The target is PTS sugar transporter subunit IIA from Anaerococcus, possibly a single domain of it: MLSDILFLERMSKVDKVNDWETAIEIATKPLIDDESVKSEYVNDMISSINKYGPYIVIDDYIAIPHAISEENVNKQSMSLLSIKEPVDLLGNPVKLFIVLAPEDRDSHMQSLAELSELLMDEEKKDIFINGSLEEINELIKKGA

The starting binder is a nanobody (VHH): EVQLVESGGGLVQAGGSLRLSCVASGIRLSPFYMAWYRQPPGNERDWVATILLRRTEYADSVKGRFTVSRDNAKNTLYLQMNSLEPEDTATYYCWDSFRLIWGQGTLVTVSS

Structure prediction before any mutation:
């Protein structure tokens, strides 16, 4: 269940962030604080994006930063950062960073399938990008 | 072990069609970003097509002839290749961005 790994305490909203590296750091902080990941996981994700390019931008304004890191992921988890002003990610404007911390190469595929169904609906997608954290959390709890 | 397995390659005459498949062995395909690449003999691997959540993108050389699609119920990514030309001869690979893995490839040979 997506709601088991992505919930209100793992969500943040800010008005502006200077760069996408800082956005990923801010988005990851709830997972660092609850020990789901080590602080080094931020660098793992940044390195992966530099290596593979902006393939983590999956739709207008939406990125899902992730890396495969046996050492720095303690348990599978997700977090979310909503940003009012778009941040440039390698030529792509992004307002929504959904951090994914998999335990292995396949651990989050069910949760990603649930997330994809929500984002296929244009009204629900707009809520994820522009809505309040409470509205986003309610969508995740109700499911697709 | 997680693997992407391409199939559907073979020998075809120019003007013909093939459909390639990419199946993740024992796991689900990524629901978001996936892509097809190809490596012509003696050349570098080139991008062919990308499928995102709702959009598809194509290299100029294949637009209008190739179609990428995904069937989540069958856990399969497809590449439909129509109006094949000898220049399309290559080993075709699928790429899964969430697992950061390549398939092993399937050879397509287009004869004159």
């Amino acid at each position: 269940m997506l709601s088991d790994i992505l919930f209100l305490e793992r969500m943040s909203k800010v008005d502006k962030v200077n760069d996408w590296e800082t956005a990923i750091e801010i988005a990851t902080k709830p997972l660092i604080d609850d020990e789901s990941v080590k602080s080094e996981y931020v660098n793992d994700m940044i390195s992966s994006i530099n290596k593979y390019g902006p393939y983590i931008v999956i739709d207008d304004y939406i990125a899902i930063p992730h890396a495969i890191s046996e050492e720095n992921v303690n348990k599978q988890s997700m977090s979310l950062l909503s940003i009012k002003e778009p941040v440039d990610l390698l030529g792509n404007p992004v307002k929504l960073f959904i951090v994914l911390a998999p335990e292995d190469r396949d651990s989050h595929m069910q949760s990603l399938a649930e997330l994809s169904e929500l984002l296929m609906d244009e009204e629900k997608k707009d809520i994820f990008i522009n809505g309040s954290l409470e509205e986003i959390n309610e969508l995740i709890k109700k499911g697709a | 072990e997680v693997q992407l397995v391409e199939s559907g390659g073979g020998l075809v005459q120019a003007g013909g069609s093939l459909r390639l498949s990419c199946v993740a062995s024992g796991i689900r395909l990524s629901p978001f970003y996936m892509a097809w690449y190809r490596q012509p003999p003696g050349n570098e691997r080139d991008w062919v097509a990308t499928i995102l959540l709702r959009r598809t993108e194509y290299a100029d050389s294949v637009k209008g002839r190739f179609t990428v699609s995904r069937d989540n119920a069958k856990n399969t990514l497809y590449l439909q290749m129509n109006s094949l030309e000898p220049e399309d001869t290559a080993t075709y690979y699928c790429w899964d961005s969430f697992r950061l893995i390549w398939g092993q490839g399937t050879l397509v040979t287009v004869s004159s």

The site combines a hydrophobic patch on the target (Ile58, Ile64, Leu112, Leu119, Met120) with aromatic residues (Tyr52, Tyr55, His66) and acidic ones (Asp59, Asp60, Asp106, Glu122). The binder meets it with three loops: CDR1 around Phe32, CDR2 around Arg54 and CDR3 around Phe98. Numbering runs sequentially along each chain and follows no antibody scheme.

Each step changes the parent, the best binder so far, and is compared with it. All structures and binding effects are computed, not measured, and may be mistaken.

What does Ser30→Thr do to binding?

Result: Nothing notable; predicted binding holds steady and the parent stays. Either side chain at this CDR1 position only grazes target Met109, so the added methyl group probably has little to work with.

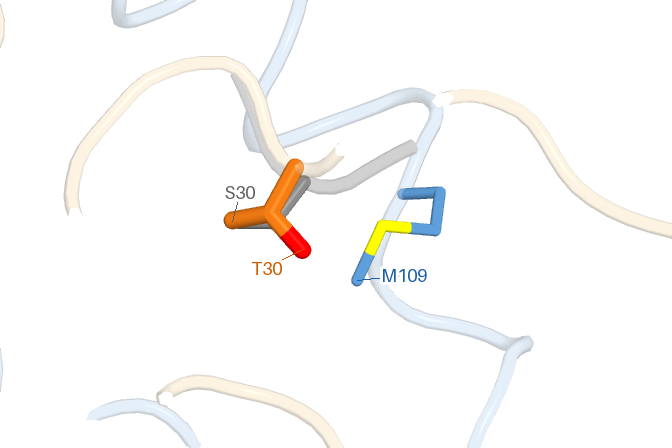
Ser30→Thr beside target Met109, with the old side chain gray, the new one orange and target residues blue. Here and below, any dashes link polar atoms that lie close in one sampled model; some don't hold up in repeat predictions, and the text doesn't count them.

Does Ile27→Tyr + Leu100→Met improve recognition of the target?

Result: No; predicted recognition is about the same and the parent stays. In CDR1, Ile27 brushes target Asp106, while tyrosine finds no lasting partner. In CDR3, methionine keeps leucine's contact with target Ile68 and trades Tyr52 for His66 and Ala67. Binder Arg28 loses its hydrogen bond to target Gln110.

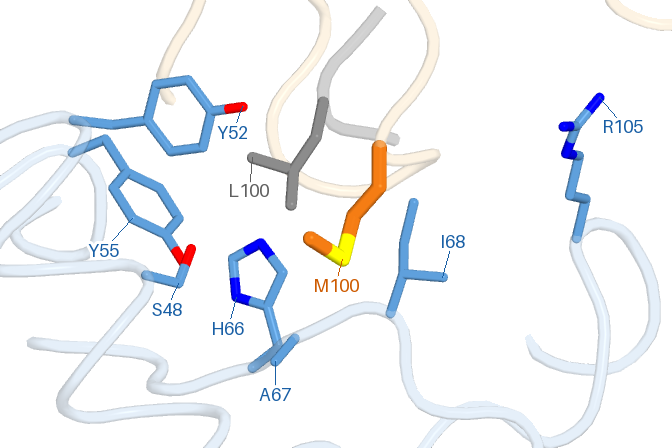
Leu100→Met near target Tyr52, His66, Ala67 and Ile68.

How does predicted affinity respond to Arg28→Met + Phe98→Thr?

Result: Predicted affinity holds steady, so neither change is kept. Met28 replaces the hydrogen bond to target Gln110 with packing against Met109 and Ala113. Phe98 fills a pocket formed by target Ile58, Ile64, His66, Leu100 and Leu112, whereas the small Thr98 lies against His108 and Met109 and bonds to His66 through its backbone. The new contacts may offset those lost.

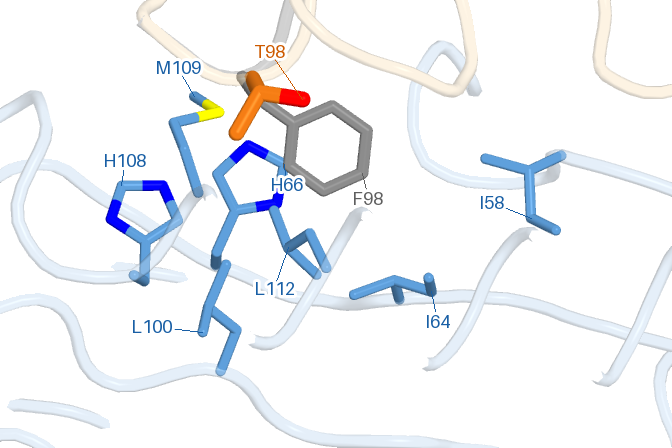
Phe98→Thr among target Ile58, Ile64, His66, His108, Met109 and Leu112.

What does Leu100→Gln do to binding?

Result: Predicted binding is essentially unchanged and the parent stays. Glutamine gives up target Tyr52, keeps Ile68, and hydrogen-bonds to Ser48, Tyr55 and, through its backbone, Arg105. Binder Arg28 again loses its bond to target Gln110. Here a neutral polar group seems acceptable when it finds partners.

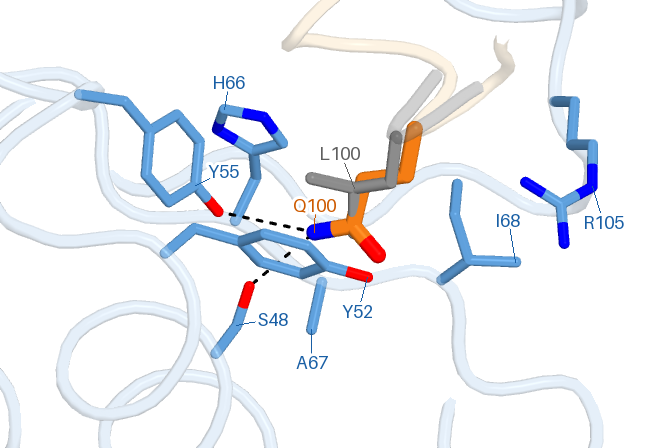
Leu100→Gln near target Ser48, Tyr52, Tyr55, Ile68 and Arg105.

Does Ser97→Gly improve recognition of the target?

Result: Yes, predicted recognition improves, and this design becomes the parent. The CDR3 residue stops pressing on target Tyr55 but retains its backbone hydrogen bond to His66. Since it gains no contact, the benefit may come from relieved crowding or glycine's greater backbone freedom.

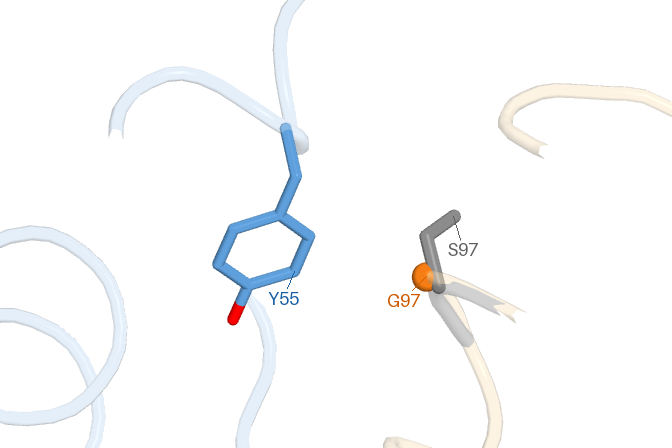
Ser97→Gly beside target Tyr55.

How does predicted affinity respond to Leu52→Met + Arg54→Tyr?

Result: Predicted affinity falls and the parent stays. In CDR2, methionine meets target Ile58 just as leucine does. Arg54, despite the like charge of target Lys125 nearby, forms salt bridges with Asp59 and Glu122 and hydrogen bonds to the backbone of Leu119 and Met120. Tyrosine only skims this area, making the lost arginine the likelier cause.

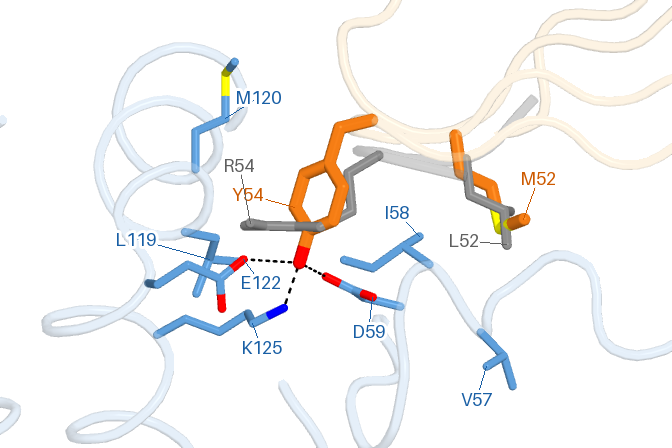
Leu52→Met + Arg54→Tyr near target Ile58, Asp59, Leu119, Met120 and Glu122.

What does Tyr33→Arg + Arg99→His do to binding?

Result: It strengthens predicted binding, and both changes enter the parent. In CDR1, Tyr33 rests on target Tyr55, while arginine reaches the backbone of Val57 with a hydrogen bond. In CDR3, His99 gives up arginine's bonds to target Arg105 and salt bridge with Asp106, keeps Met109 and hydrogen-bonds to His108. Binder Val2 and Arg28 pick up target Arg105 and Met109 respectively, while binder Phe32 loses target Leu115 and Leu119. Either change, or both, could account for the gain.

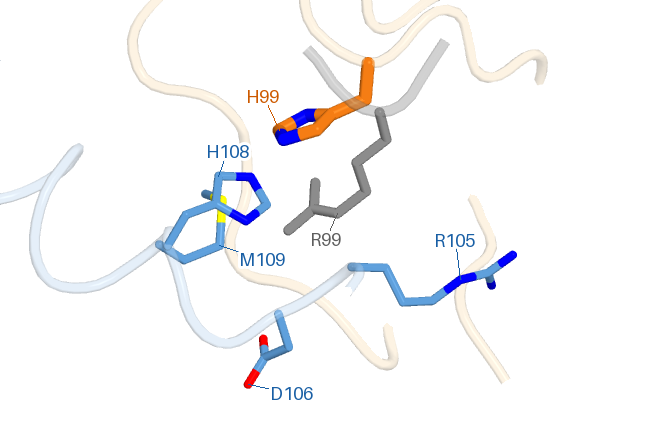
Arg99→His near target Arg105, Asp106, His108 and Met109.

Does Phe98→Tyr + Leu100→Val improve recognition of the target?

Result: No, predicted recognition worsens and the parent stays. Valine preserves the contacts Leu100 now makes with target Tyr52 and Tyr55. Tyr98 touches target Ile68 but leaves Ile58, Ile64 and Leu112, and binder Phe32 also slips off both target Ile58 and Ile64. The added hydroxyl may suit the greasy pocket poorly, though valine could share the blame.

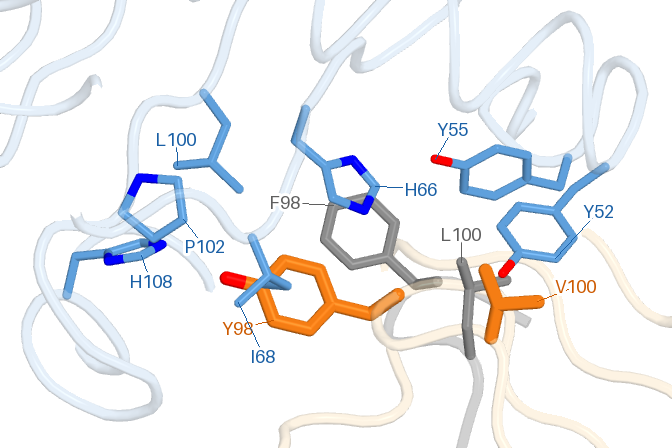
Phe98→Tyr + Leu100→Val near target Tyr52, Tyr55, His66, Ile68 and Leu100.

How does predicted affinity respond to Pro31→Ile + Leu100→Phe?

Result: Predicted affinity falls, and the pair is dropped. In CDR1, isoleucine sits on target Ser116 as proline does. Phe100 keeps target Tyr52 but exchanges Tyr55 for His66, Ala67 and Ile68, and binder His99 loses its bond to target His108. The ring may displace CDR3, or CDR1 may miss proline's rigidity.

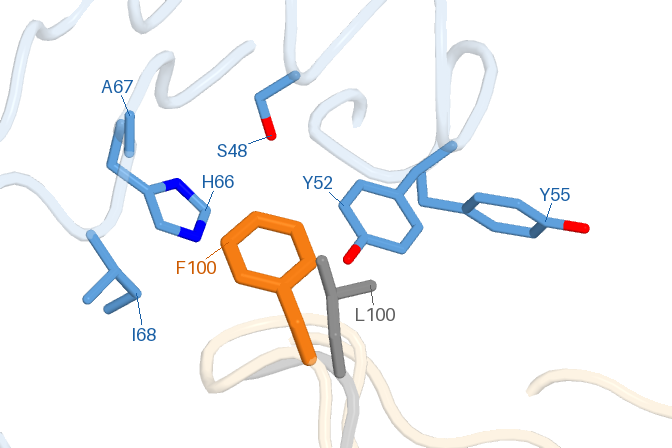
Leu100→Phe near target Tyr52, Tyr55, His66, Ala67 and Ile68.

What does Leu53→Val do to binding?

Result: It weakens predicted binding and the parent stays. Leucine spans target Leu119 and Met120, but the shorter valine reaches only Met120. Next door, binder Arg54 loses its salt bridge with target Asp59 and its bond to the Leu119 backbone. Leucine's length appears both to cover this hydrophobic surface and to position the arginine.

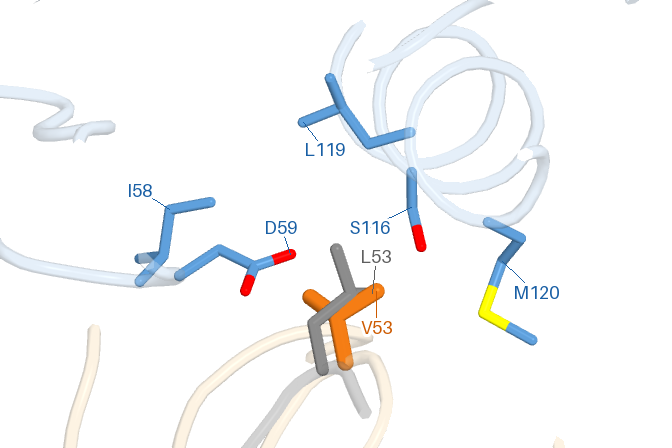
Leu53→Val near target Asp59, Leu119 and Met120.

Does Leu53→Gly + Arg54→Ser improve recognition of the target?

Result: No, predicted recognition worsens sharply and the parent stays. Neither small residue keeps a stable hold, so their packing on target Leu119 and Met120 and the salt bridges with Asp59 and Glu122 vanish. The binder shifts position, losing contacts in CDR1 and CDR3 too. This suggests that the two CDR2 residues together anchor the complex.

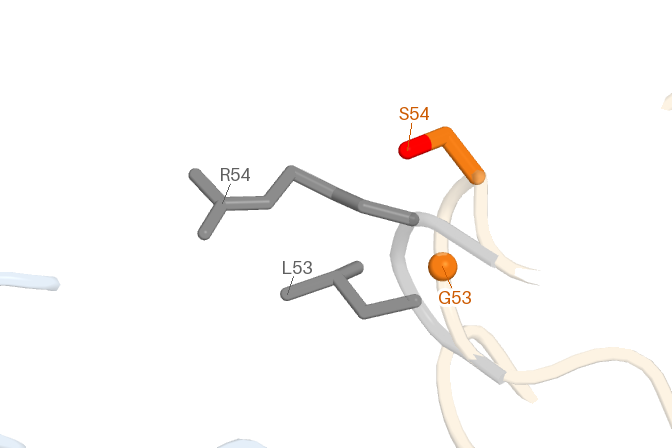
Leu53→Gly + Arg54→Ser, with the old binder laid onto the new pose and no target residue close enough to draw.

How does predicted affinity respond to Arg54→Asn + Phe98→Trp?

Result: Predicted affinity falls and the parent stays. Asparagine still touches target Met120 but, short and uncharged, forms no salt bridges. Tryptophan keeps most of the pocket, loses target Ile58 and hydrogen-bonds to His108 as binder His99 lets go of it. The decline fits the other Arg54 replacements, although the larger ring may contribute.

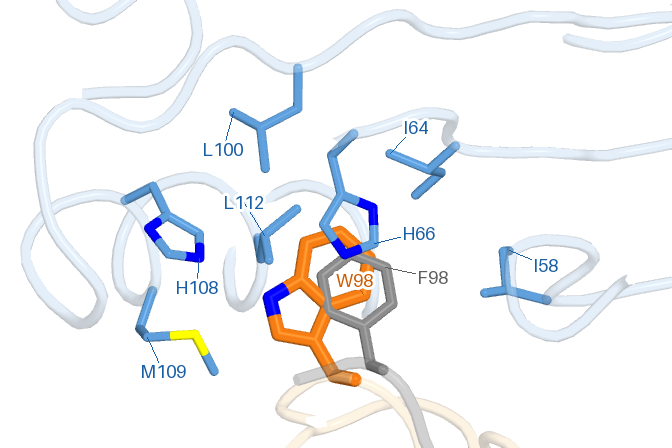
Phe98→Trp among target Ile58, Ile64, His66, Leu100, His108 and Leu112.

What does Leu100→Lys do to binding?

Result: It greatly weakens predicted binding and the parent stays. Lysine keeps target Tyr52, loses Tyr55 and finds no salt bridge. Binder Val2, Arg28 and Phe32 also lose packing. An unpaired charge beside aromatic rings is probably costly in a way that neutral glutamine, tried on an earlier parent, is not.

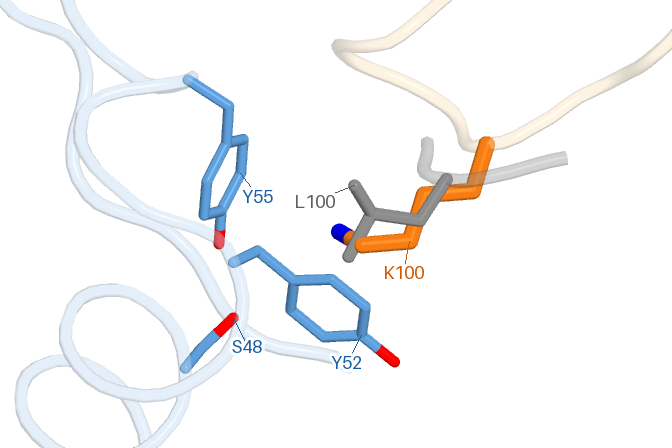
Leu100→Lys near target Ser48, Tyr52 and Tyr55.

Does Ile27→Leu + Pro31→Asn improve recognition of the target?

Result: No, predicted recognition worsens and the parent stays. Ile27 now lies against target Met109, whereas leucine merely brushes Asp106. Asn31 turns proline's packing on target Ser116 into a hydrogen bond. That bond may not repay the lost packing and loop rigidity, but the two effects cannot be separated.

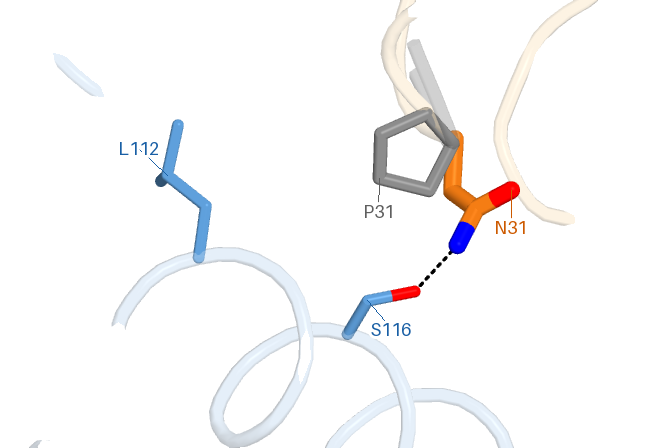
Pro31→Asn near target Leu112 and Ser116.

How does predicted affinity respond to Gly97→Gln + Leu100→Ile?

Result: Predicted affinity falls, and neither change is kept. Gln97, like glycine, hardly meets target Tyr55, and Ile100 holds Tyr52 but loses Tyr55. The loop may favor glycine at 97, as the serine comparison suggests, or isoleucine's different branching may fit less well.

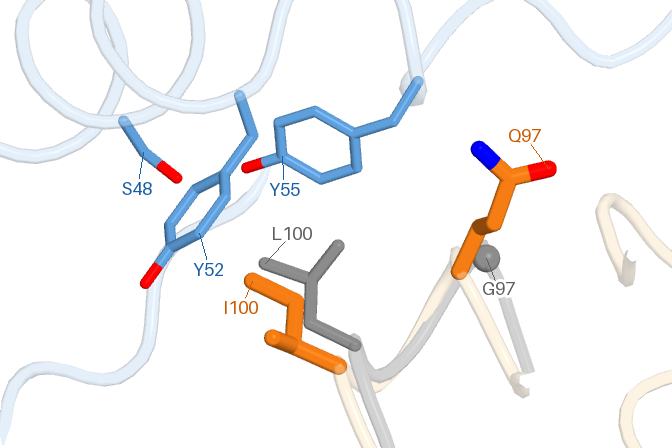
Gly97→Gln + Leu100→Ile near target Ser48, Tyr52 and Tyr55.

What does Arg55→Asp + Phe98→Leu do to binding?

Result: It strengthens predicted binding, and this design becomes the parent. In CDR2, Asp55 replaces a salt bridge to target Asp60 with a like charge near Asp59 and Asp60, which does not explain a gain. Leu98 keeps target His66 and Leu112 and adds Met109, leaving Ile58, Ile64 and Leu100. Binder Arg33 and Trp95 settle against target Tyr55, and binder Leu53 regains a backbone hydrogen bond with target Ile58. The smaller leucine may let the loops seat better, but neither change is tested alone.

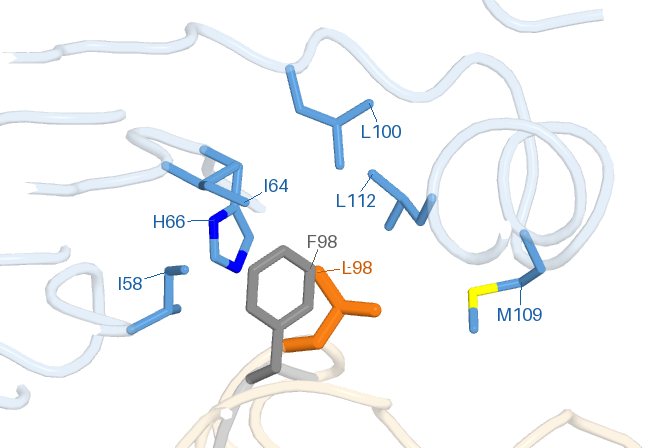
Phe98→Leu among target Ile58, Ile64, His66, Leu100, Met109 and Leu112.

Does Leu100→Tyr improve recognition of the target?

Result: No, predicted recognition worsens sharply and the parent stays. Tyrosine keeps target Tyr52, reaches Ile68 and hydrogen-bonds to His66, but abandons Tyr55. The contacts alone do not explain so large a drop; as with phenylalanine, the ring may be too bulky here.

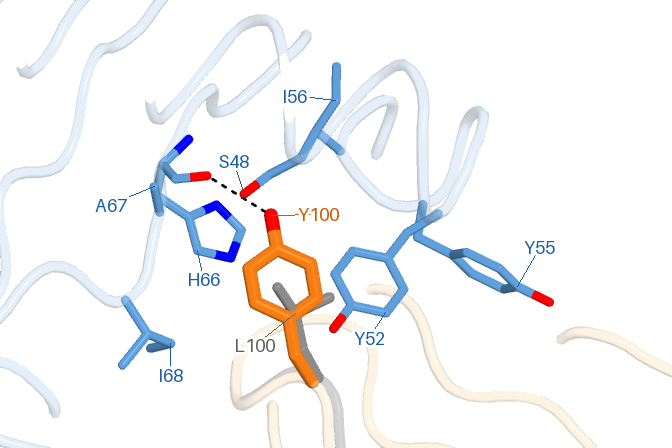
Leu100→Tyr near target Tyr52, Tyr55, His66 and Ile68.

The best design carries Tyr33→Arg + Arg55→Asp + Ser97→Gly + Phe98→Leu + Arg99→His. It is predicted to bind far better than the start, with moderate confidence in the modelled interface.

Its sequence is: EVQLVESGGGLVQAGGSLRLSCVASGIRLSPFRMAWYRQPPGNERDWVATILLRDTEYADSVKGRFTVSRDNAKNTLYLQMNSLEPEDTATYYCWDGLHLIWGQGTLVTVSS

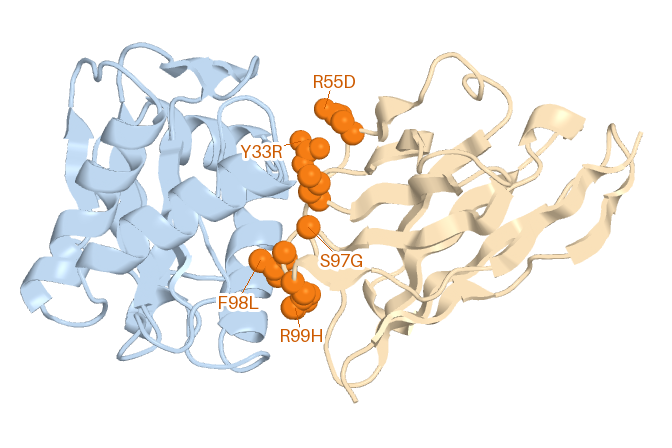
The whole final complex, with the target pale blue, the binder pale orange and side chains that differ from the start as orange spheres.

For this target, the predictions favor a CDR2 anchor: leucine at binder position 53, covering target Leu119 and Met120, and arginine at 54, reaching target Glu122 and the nearby backbone. In CDR1, Phe32 covers target Ile58, Ile64 and Leu112, though it is never varied, and both designs that replace Pro31 fare worse.

In CDR3, they favor glycine at 97 and leucine at 98, whose backbones bond to target His66, and leucine at 100, against target Tyr52 and Tyr55. Arg33, Asp55, Leu98 and His99 are supported only as members of paired changes, so none is a demonstrated requirement.

The predictions argue against shortening binder residue 53, replacing Arg54, or putting lysine or an aromatic ring at 100, and less firmly against enlarging the ring at 98. On this surface, fit appears to matter more than an added hydrogen bond.